Mutating an antibody Fv against a glutaredoxin domain-containing protein

The target is a glutaredoxin domain-containing protein: MAKVIMYTTVTCPFCKMQKDYLNSKNIQFSEILVDENPDEAQKMIEISGQMGVPFTIITKDNGLQENILGFDKARIDAALGLANSE

The starting Fv, numbered sequentially along each chain: VH: QVQLVQSGAEVKKPGSSVKVSCKASGYTFKNSDIEWVRQAPGQGLEWMGIIYPAVGNTDYNQRFKGRVTITADESTSTAYMELSSLRSEDTAVYYCAREKLIGPPDDDLWGQGTLVTVSS VL: DIVMTQTPLSLSVTPGQPASISCRSSQSLLDSNGNLLVHWYLQKPGQSPQLLIYENSNRASGVPDRFSGSGSGTDFTLKISRVEAEDVGVYYCMQLLQTPLTFGQGTKLEIK

The two are predicted to dock like this:
Amino acid sequence: MAKVIMYTTVTCPFCKMQKDYLNSKNIQFSEILVDENPDEAQKMIEISGQMGVPFTIITKDNGLQENILGFDKARIDAALGLANSE
Amino acid sequence: QVQLVQSGAEVKKPGSSVKVSCKASGYTFKNSDIEWVRQAPGQGLEWMGIIYPAVGNTDYNQRFKGRVTITADESTSTAYMELSSLRSEDTAVYYCAREKLIGPPDDDLWGQGTLVTVSS
Amino acid sequence: DIVMTQTPLSLSVTPGQPASISCRSSQSLLDSNGNLLVHWYLQKPGQSPQLLIYENSNRASGVPDRFSGSGSGTDFTLKISRVEAEDVGVYYCMQLLQTPLTFGQGTKLEIK
Repeated sequence: MAKVIMYTTVTCPFCKMQKDYLNSKNIQFSEILVDENPDEAQKMIEISGQMGVPFTIITKDNGLQENILGFDKARIDAALGLANSE
Repeated sequence: QVQLVQSGAEVKKPGSSVKVSCKASGYTFKNSDIEWVRQAPGQGLEWMGIIYPAVGNTDYNQRFKGRVTITADESTSTAYMELSSLRSEDTAVYYCAREKLIGPPDDDLWGQGTLVTVSS
Repeated sequence: DIVMTQTPLSLSVTPGQPASISCRSSQSLLDSNGNLLVHWYLQKPGQSPQLLIYENSNRASGVPDRFSGSGSGTDFTLKISRVEAEDVGVYYCMQLLQTPLTFGQGTKLEIK
């Protein structure tokens, strides 16, 4: 089972859209709010090389990680093995 | 100085298009969303859409039925809003705005507004 | 779309007196983390809007403490404890729970 960690802010519209998408697919995820947490914002920057949300880390069962900036549905689907009929 | 500076007023005929620019300075442009909001004379505020410049994510108010296109150019730190098939009811002041990314969202930044007049 | 309904649409206040503006949303603005996703803006005559209150109850940077926000669920209130001449303009609530982001109709505040 893949592990999904999402860095977000409270008011981020694309973060909301991504959460709604994952919920619609019954995908569990952890959310890290960075807008009032400079330590978590700094960790995100160290991992991603940049300062933007949503930023998503997907760790697959084989240990491979996919780091995704923005709401990139195609990369999320590929990393999670989701069927995409649309 | 942190600011958003918009292009100047325009007068357009019905059926044409307008493209309003919004140039950012004093912060890292690509990492913050840019929103577009309009206000018809004597009326309230209407959200048009949003772009995340770092990746080009956009979302639009469906009220505009695909007439609005929002883009960004990272090299010039400029966002653009283009509204096509203009009607007289599109006469409004058009604003761009940015929310603060890091820390509490306790400050915002608005462009000065761009008056677009659509008249036959 | 989430509809935001403001009352009153206009308000005339004697300087030094309190003012209260209500905003009702068509659905709860409470997010999954317990935040209330409503902002309040002031548009002074001839100016761009400016943020007054973020996330229901927090004053934006530089906003005097005579401004306060409160509410829960679908009912939200902006209060000005003592209205001053500089407070004239149009006040808007805005929801940020989901796109399209939507504003109330605005409340014009004037000095009597």

All structures and binding outcomes here are computational predictions, and none has been measured.

The binder with heavy N31->H, heavy G103->K and light T99->D should bind far less avidly than the starting design, which is the current lead. Heavy H31 trades target M51 for Q50. Heavy K103 rests against target D35, which the glycine only grazed, and forms a salt bridge with E36. Light D99 brings a charge near the nonpolar target P13 and M17. The blame can't be divided, but a new salt bridge is not enough to carry this set.

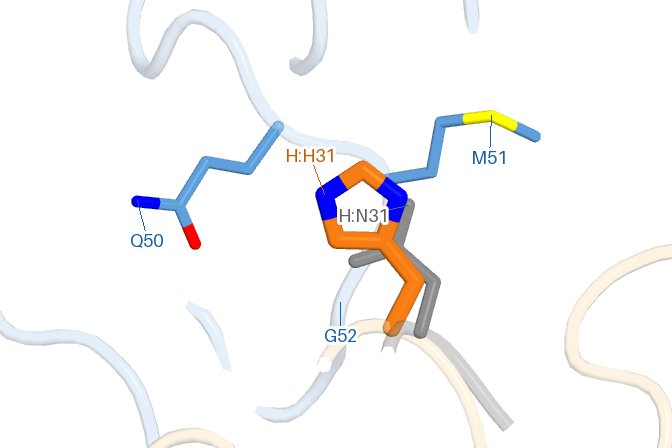
Heavy N31->H near target Q50, M51 and G52, with the old side chain gray, the new one orange and target residues blue. Dashes in these pictures mark polar contacts in a single prediction; the text goes by what most predictions agree on, which may be fewer bonds.

With heavy I51->P, V55->N and N57->G, predicted binding goes sharply down. In the lead, heavy I51 just brushes target F14, heavy V55 covers target L69 and G70, and heavy N57 lies against target F14 and F71, hydrogen bonding to the F71 backbone. The mutant can't be placed reliably, so its contacts are unknown. Adding both proline and glycine may distort CDR-H2.

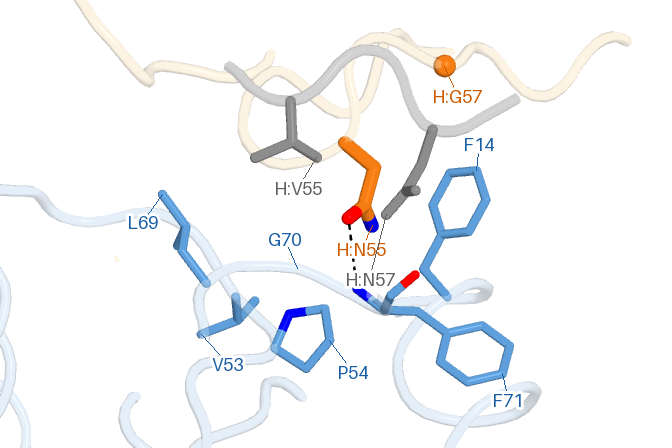
Heavy V55->N and N57->G with target F14, L69, G70 and F71.

Consider heavy D33->W, which is predicted to leave binding about where it is. The aspartate in CDR-H1 touches only target F14, whereas tryptophan also reaches C12, P13 and V53. Meanwhile heavy Y52 loses target L69, which may cancel the benefit of the larger ring. The mutation is not kept.

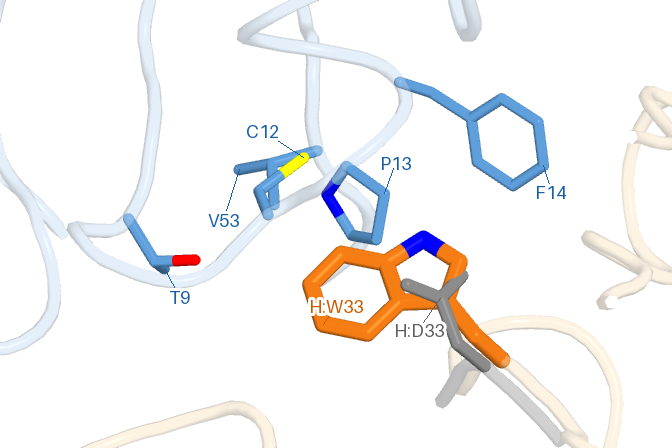
Heavy D33->W with target C12, P13, F14 and V53.

For heavy Y52->F, L101->Y and G103->P, the computed verdict is worse binding. Without its hydroxyl, heavy F52 holds target F14, L69 and G70 but loses G52. In CDR-H3, heavy Y101 leaves target V53 for T9 and C12, and heavy P103 settles against target D35. Other contacts shift too, with heavy V55 exchanging target L69 for D72, so no single cause stands out.

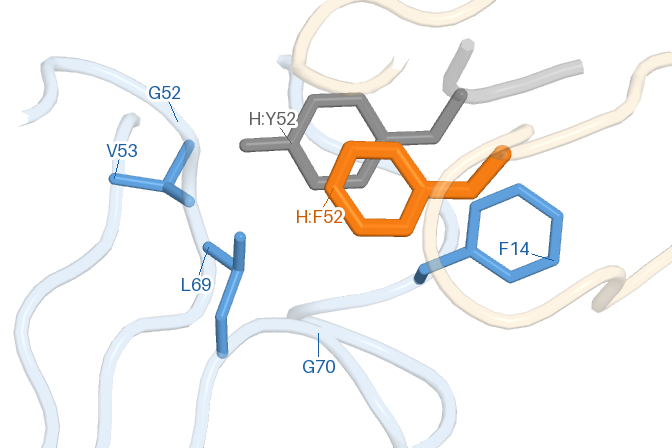
Heavy Y52->F with target F14, G52, L69 and G70.

The complex with light L96->W is modelled as less tight than that of the current lead. This CDR-L3 leucine sits against target T11. Tryptophan keeps that contact and adds target P13, while heavy L101 gains a backbone hydrogen bond to target T9 and heavy Y52 loses target L69. The extra bulk may nudge the target away from CDR-H2.

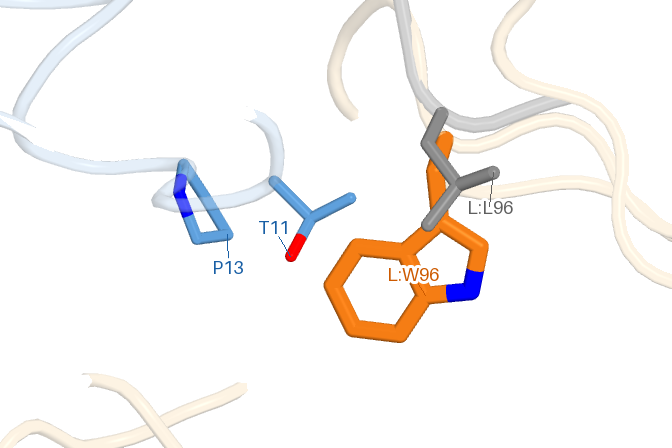
Light L96->W beside target T11 and P13.

The light L96->D mutant loses predicted affinity. Aspartate still meets target T11 and adds a backbone hydrogen bond with target K16. Partly burying a carboxylate where a hydrophobic side chain used to be plausibly costs more than that bond returns.

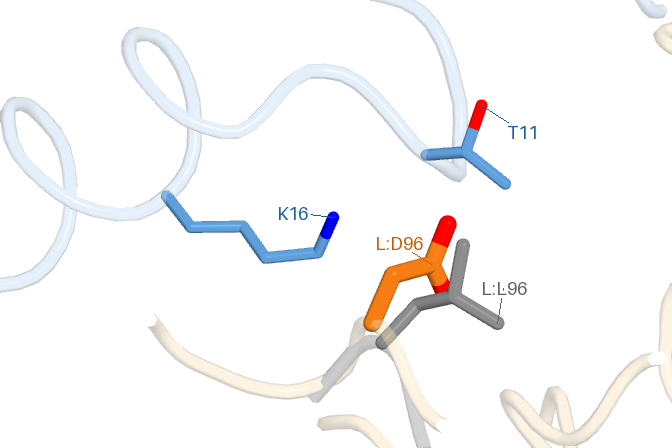
Light L96->D beside target T11 and K16.

The binder with light L96->T should bind far less avidly than the current lead. The shorter, beta-branched threonine hardly reaches target T11. Since bulkier, charged and smaller replacements all fall short, this spot seems to suit leucine's particular size and nonpolar shape.

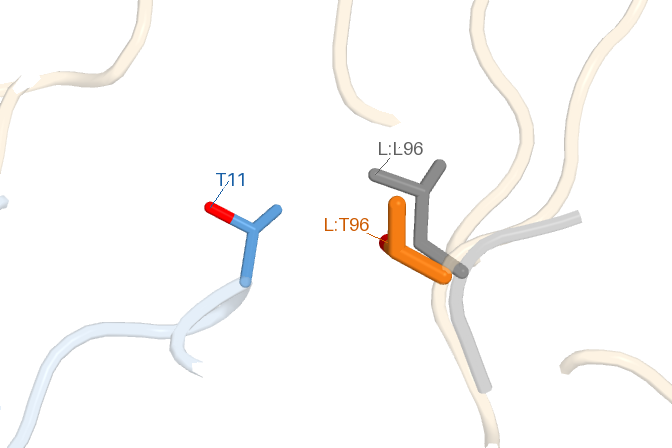
Light L96->T beside target T11.

With heavy P104->L, expected binding goes down. The proline in CDR-H3 rests on target E36, but leucine finds no lasting partner, although heavy I102 picks up target V34. Proline may contribute both a contact and a useful restraint on the loop.

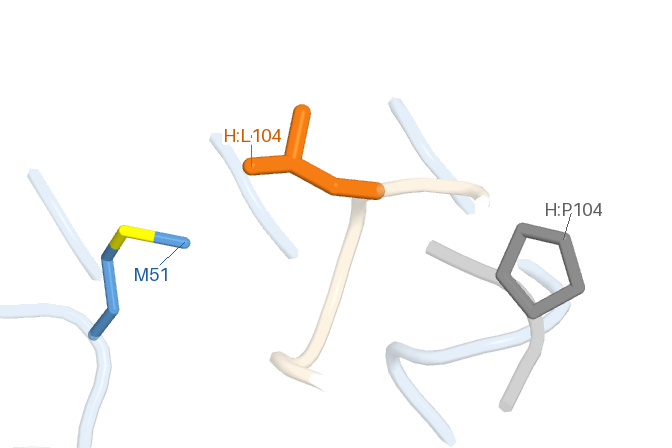
Heavy P104->L with target M51, the old binder laid onto the new pose.

Take heavy N57->L, which is predicted to weaken binding greatly. Leucine is close to asparagine in size, but its side chain cannot hydrogen bond to the backbone of target F71. The mutant's position on the target is too uncertain to read contacts from. Still, a loss this large from one mutation suggests that the amide matters, even beside the aromatic target F14 and F71.

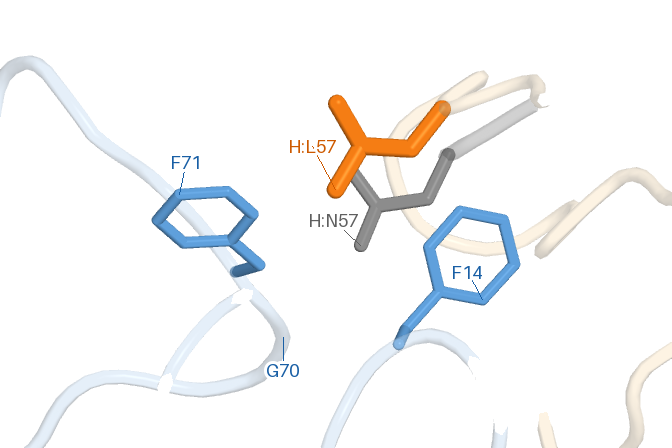
Heavy N57->L with target F14, G70 and F71.

For heavy N31->G, heavy I102->T and light H39->S, the predicted verdict is much worse binding. In the lead, heavy N31 and I102 both lean on target M51, while light H39 skims target T11. All three side chains shrink, and no dependable model of the complex emerges. Uncovering the methionine is a possible cause, but no mutation is tested alone.

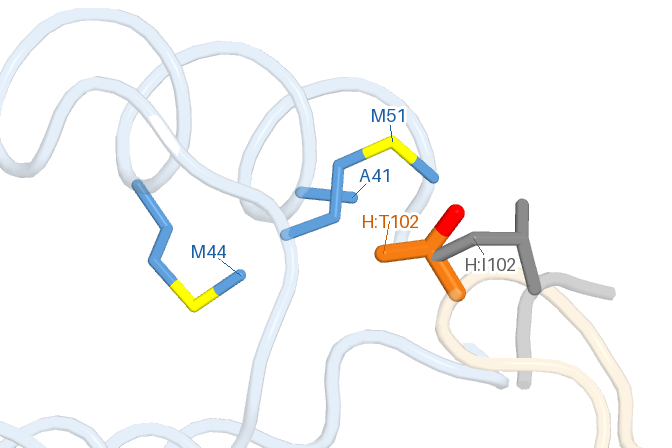
Heavy I102->T with target A41, M44 and M51.

The heavy L101->M complex is computed to be about as tight as that of the current lead. Methionine lies against target V53 just as leucine does, a reasonable result for two nonpolar side chains of similar volume. The starting design remains the lead.

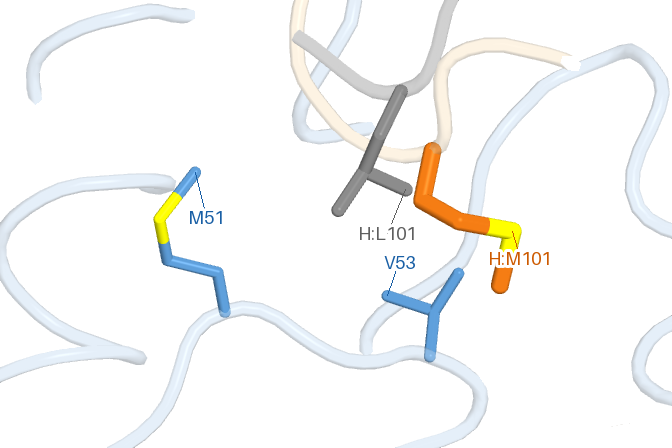
Heavy L101->M beside target M51 and V53.

The heavy E99->N mutant is expected to lose affinity. The glutamate in CDR-H3 hydrogen bonds to target T11, whereas asparagine makes no consistent contact with the target. Being one carbon shorter, it probably can't span the gap.

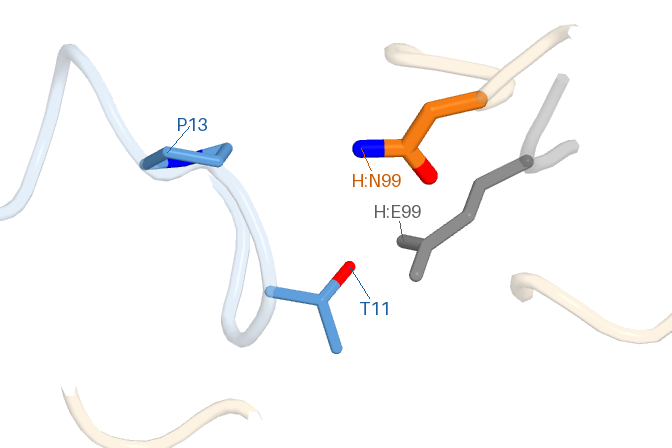
Heavy E99->N with target T11 and P13.

The binder with light N35->H should bind more avidly than the current lead. This CDR-L1 position keeps its contact with target V10 and gains a hydrogen bond to target E36. The imidazole likely carries a donor far enough to meet the carboxylate without sacrificing packing. This mutant becomes the current lead.

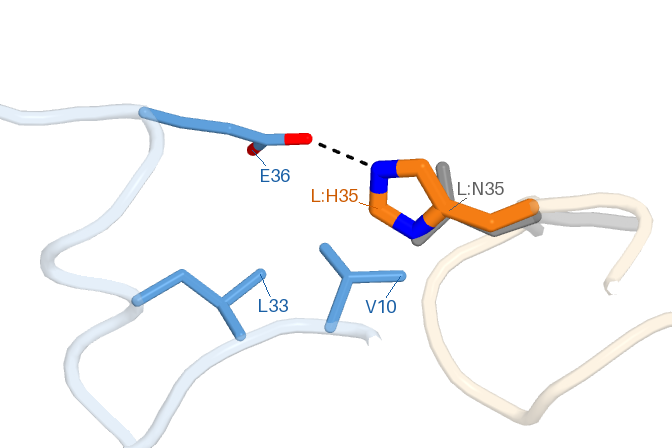
Light N35->H with target V10, L33 and E36.

With heavy D33->F, A54->G and L101->I added, predicted binding goes up. Heavy F33 replaces a charge with an aromatic ring against target F14 and also reaches C12. Heavy I101 sits on target G52 and V53, whereas the lead's leucine touches M51. Heavy G54 gives up a faint contact with target L69. Elsewhere, heavy N31 picks up target M51, and heavy Y52 loses target G52 and V53, including a hydrogen bond to the V53 backbone. A better nonpolar fit may explain the gain, though the credit belongs to the set. All three carry forward into the new lead.

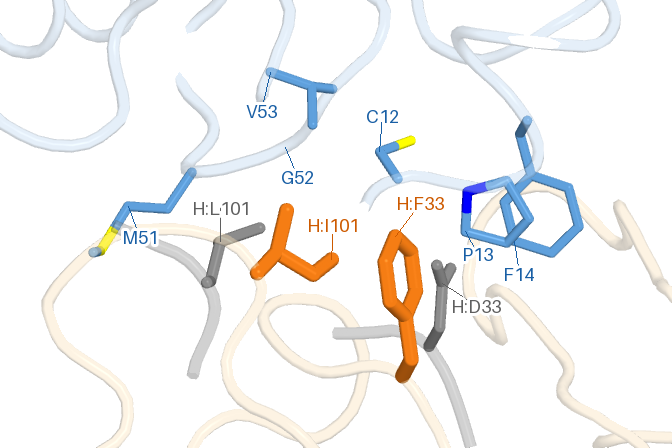
Heavy L101->I and D33->F with target C12, F14, M51, G52 and V53.

The complex with heavy V55->S, heavy I102->F and light H35->D is modelled as far less tight than that of the current lead. Heavy F102 keeps target M44 and M51 and adds V34, A41, I45 and G52. However, heavy S55 only grazes target L69 and G70, which valine covered, and light D35 replaces the hydrogen bond to target E36 with a nearby like charge. Repulsion and lost packing may outweigh the ring's wider reach, or the ring may itself fit poorly.

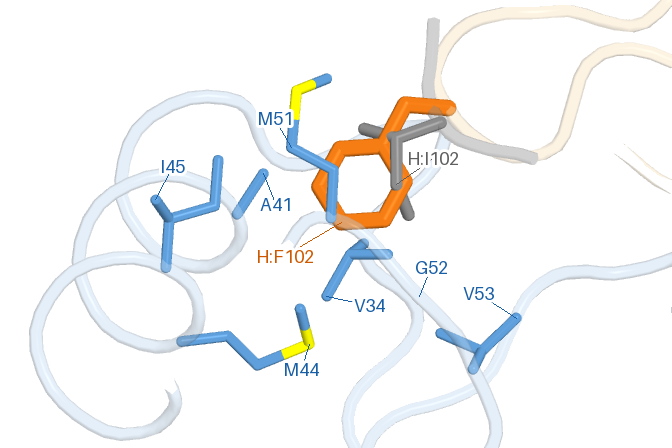
Heavy I102->F with target V34, A41, M44, I45 and M51.

The light Q98->E mutant roughly keeps its predicted affinity. The glutamine in CDR-L3 has no stable contact, and glutamate only brushes target K16. The opposite charges are probably too loosely paired to help, and the lead is unchanged.

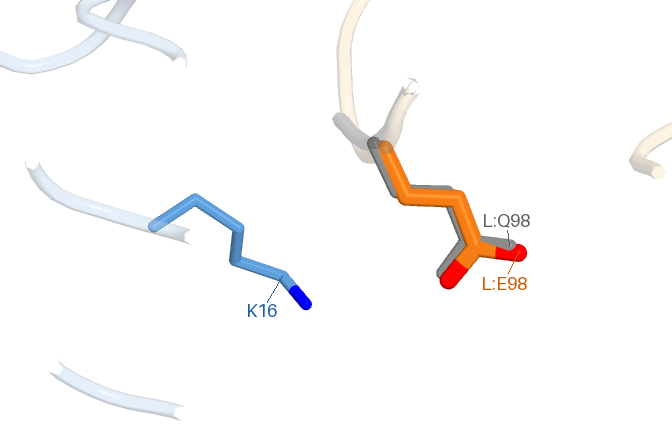
Light Q98->E with target K16, the old binder laid onto the new pose.

The best design overall carries light N35->H with heavy D33->F, A54->G and L101->I. It is predicted to bind far better than the start, with a confidently modelled interface.

Its sequence: VH: QVQLVQSGAEVKKPGSSVKVSCKASGYTFKNSFIEWVRQAPGQGLEWMGIIYPGVGNTDYNQRFKGRVTITADESTSTAYMELSSLRSEDTAVYYCAREKIIGPPDDDLWGQGTLVTVSS VL: DIVMTQTPLSLSVTPGQPASISCRSSQSLLDSNGHLLVHWYLQKPGQSPQLLIYENSNRASGVPDRFSGSGSGTDFTLKISRVEAEDVGVYYCMQLLQTPLTFGQGTKLEIK

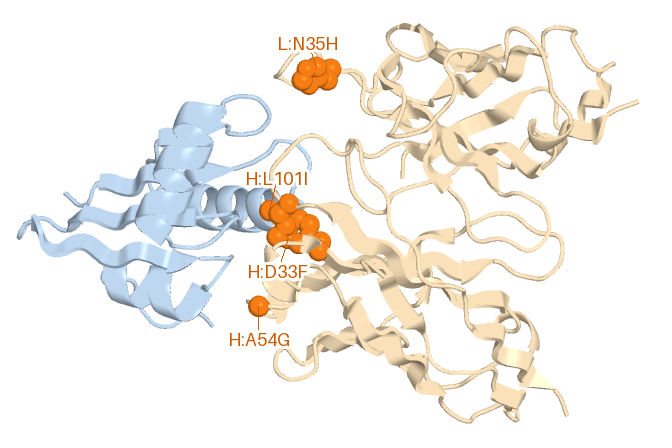
The whole final complex, with the target pale blue, the binder pale orange and side chains that differ from the start as orange spheres.

Against this target, the predictions favor nonpolar cover over target C12, P13 and F14, supplied by heavy F33, I50 and Y52. Heavy Y52 and V55 extend that cover to target L69 and G70, while heavy N57 offers an amide to the target F71 backbone. Medium-sized hydrophobic residues at heavy 101 and 102 suit target M44, M51, G52 and V53. On the light chain, the models prefer leucine at 96 against target T11, and histidine at 35 to hydrogen bond with target E36. They also favor keeping heavy E99 and P104, although both were tested only in the starting design and neither is among the final contacts.

The predictions argue against replacing heavy N57 with a hydrophobe and against resizing or charging light L96. Less certainly, since the evidence comes from combined mutations, they disfavor a polar residue at heavy 55 and an acid at light 35. Extra contacts alone are a poor guide, as neither tryptophan mutant improves predicted binding despite touching more of the target.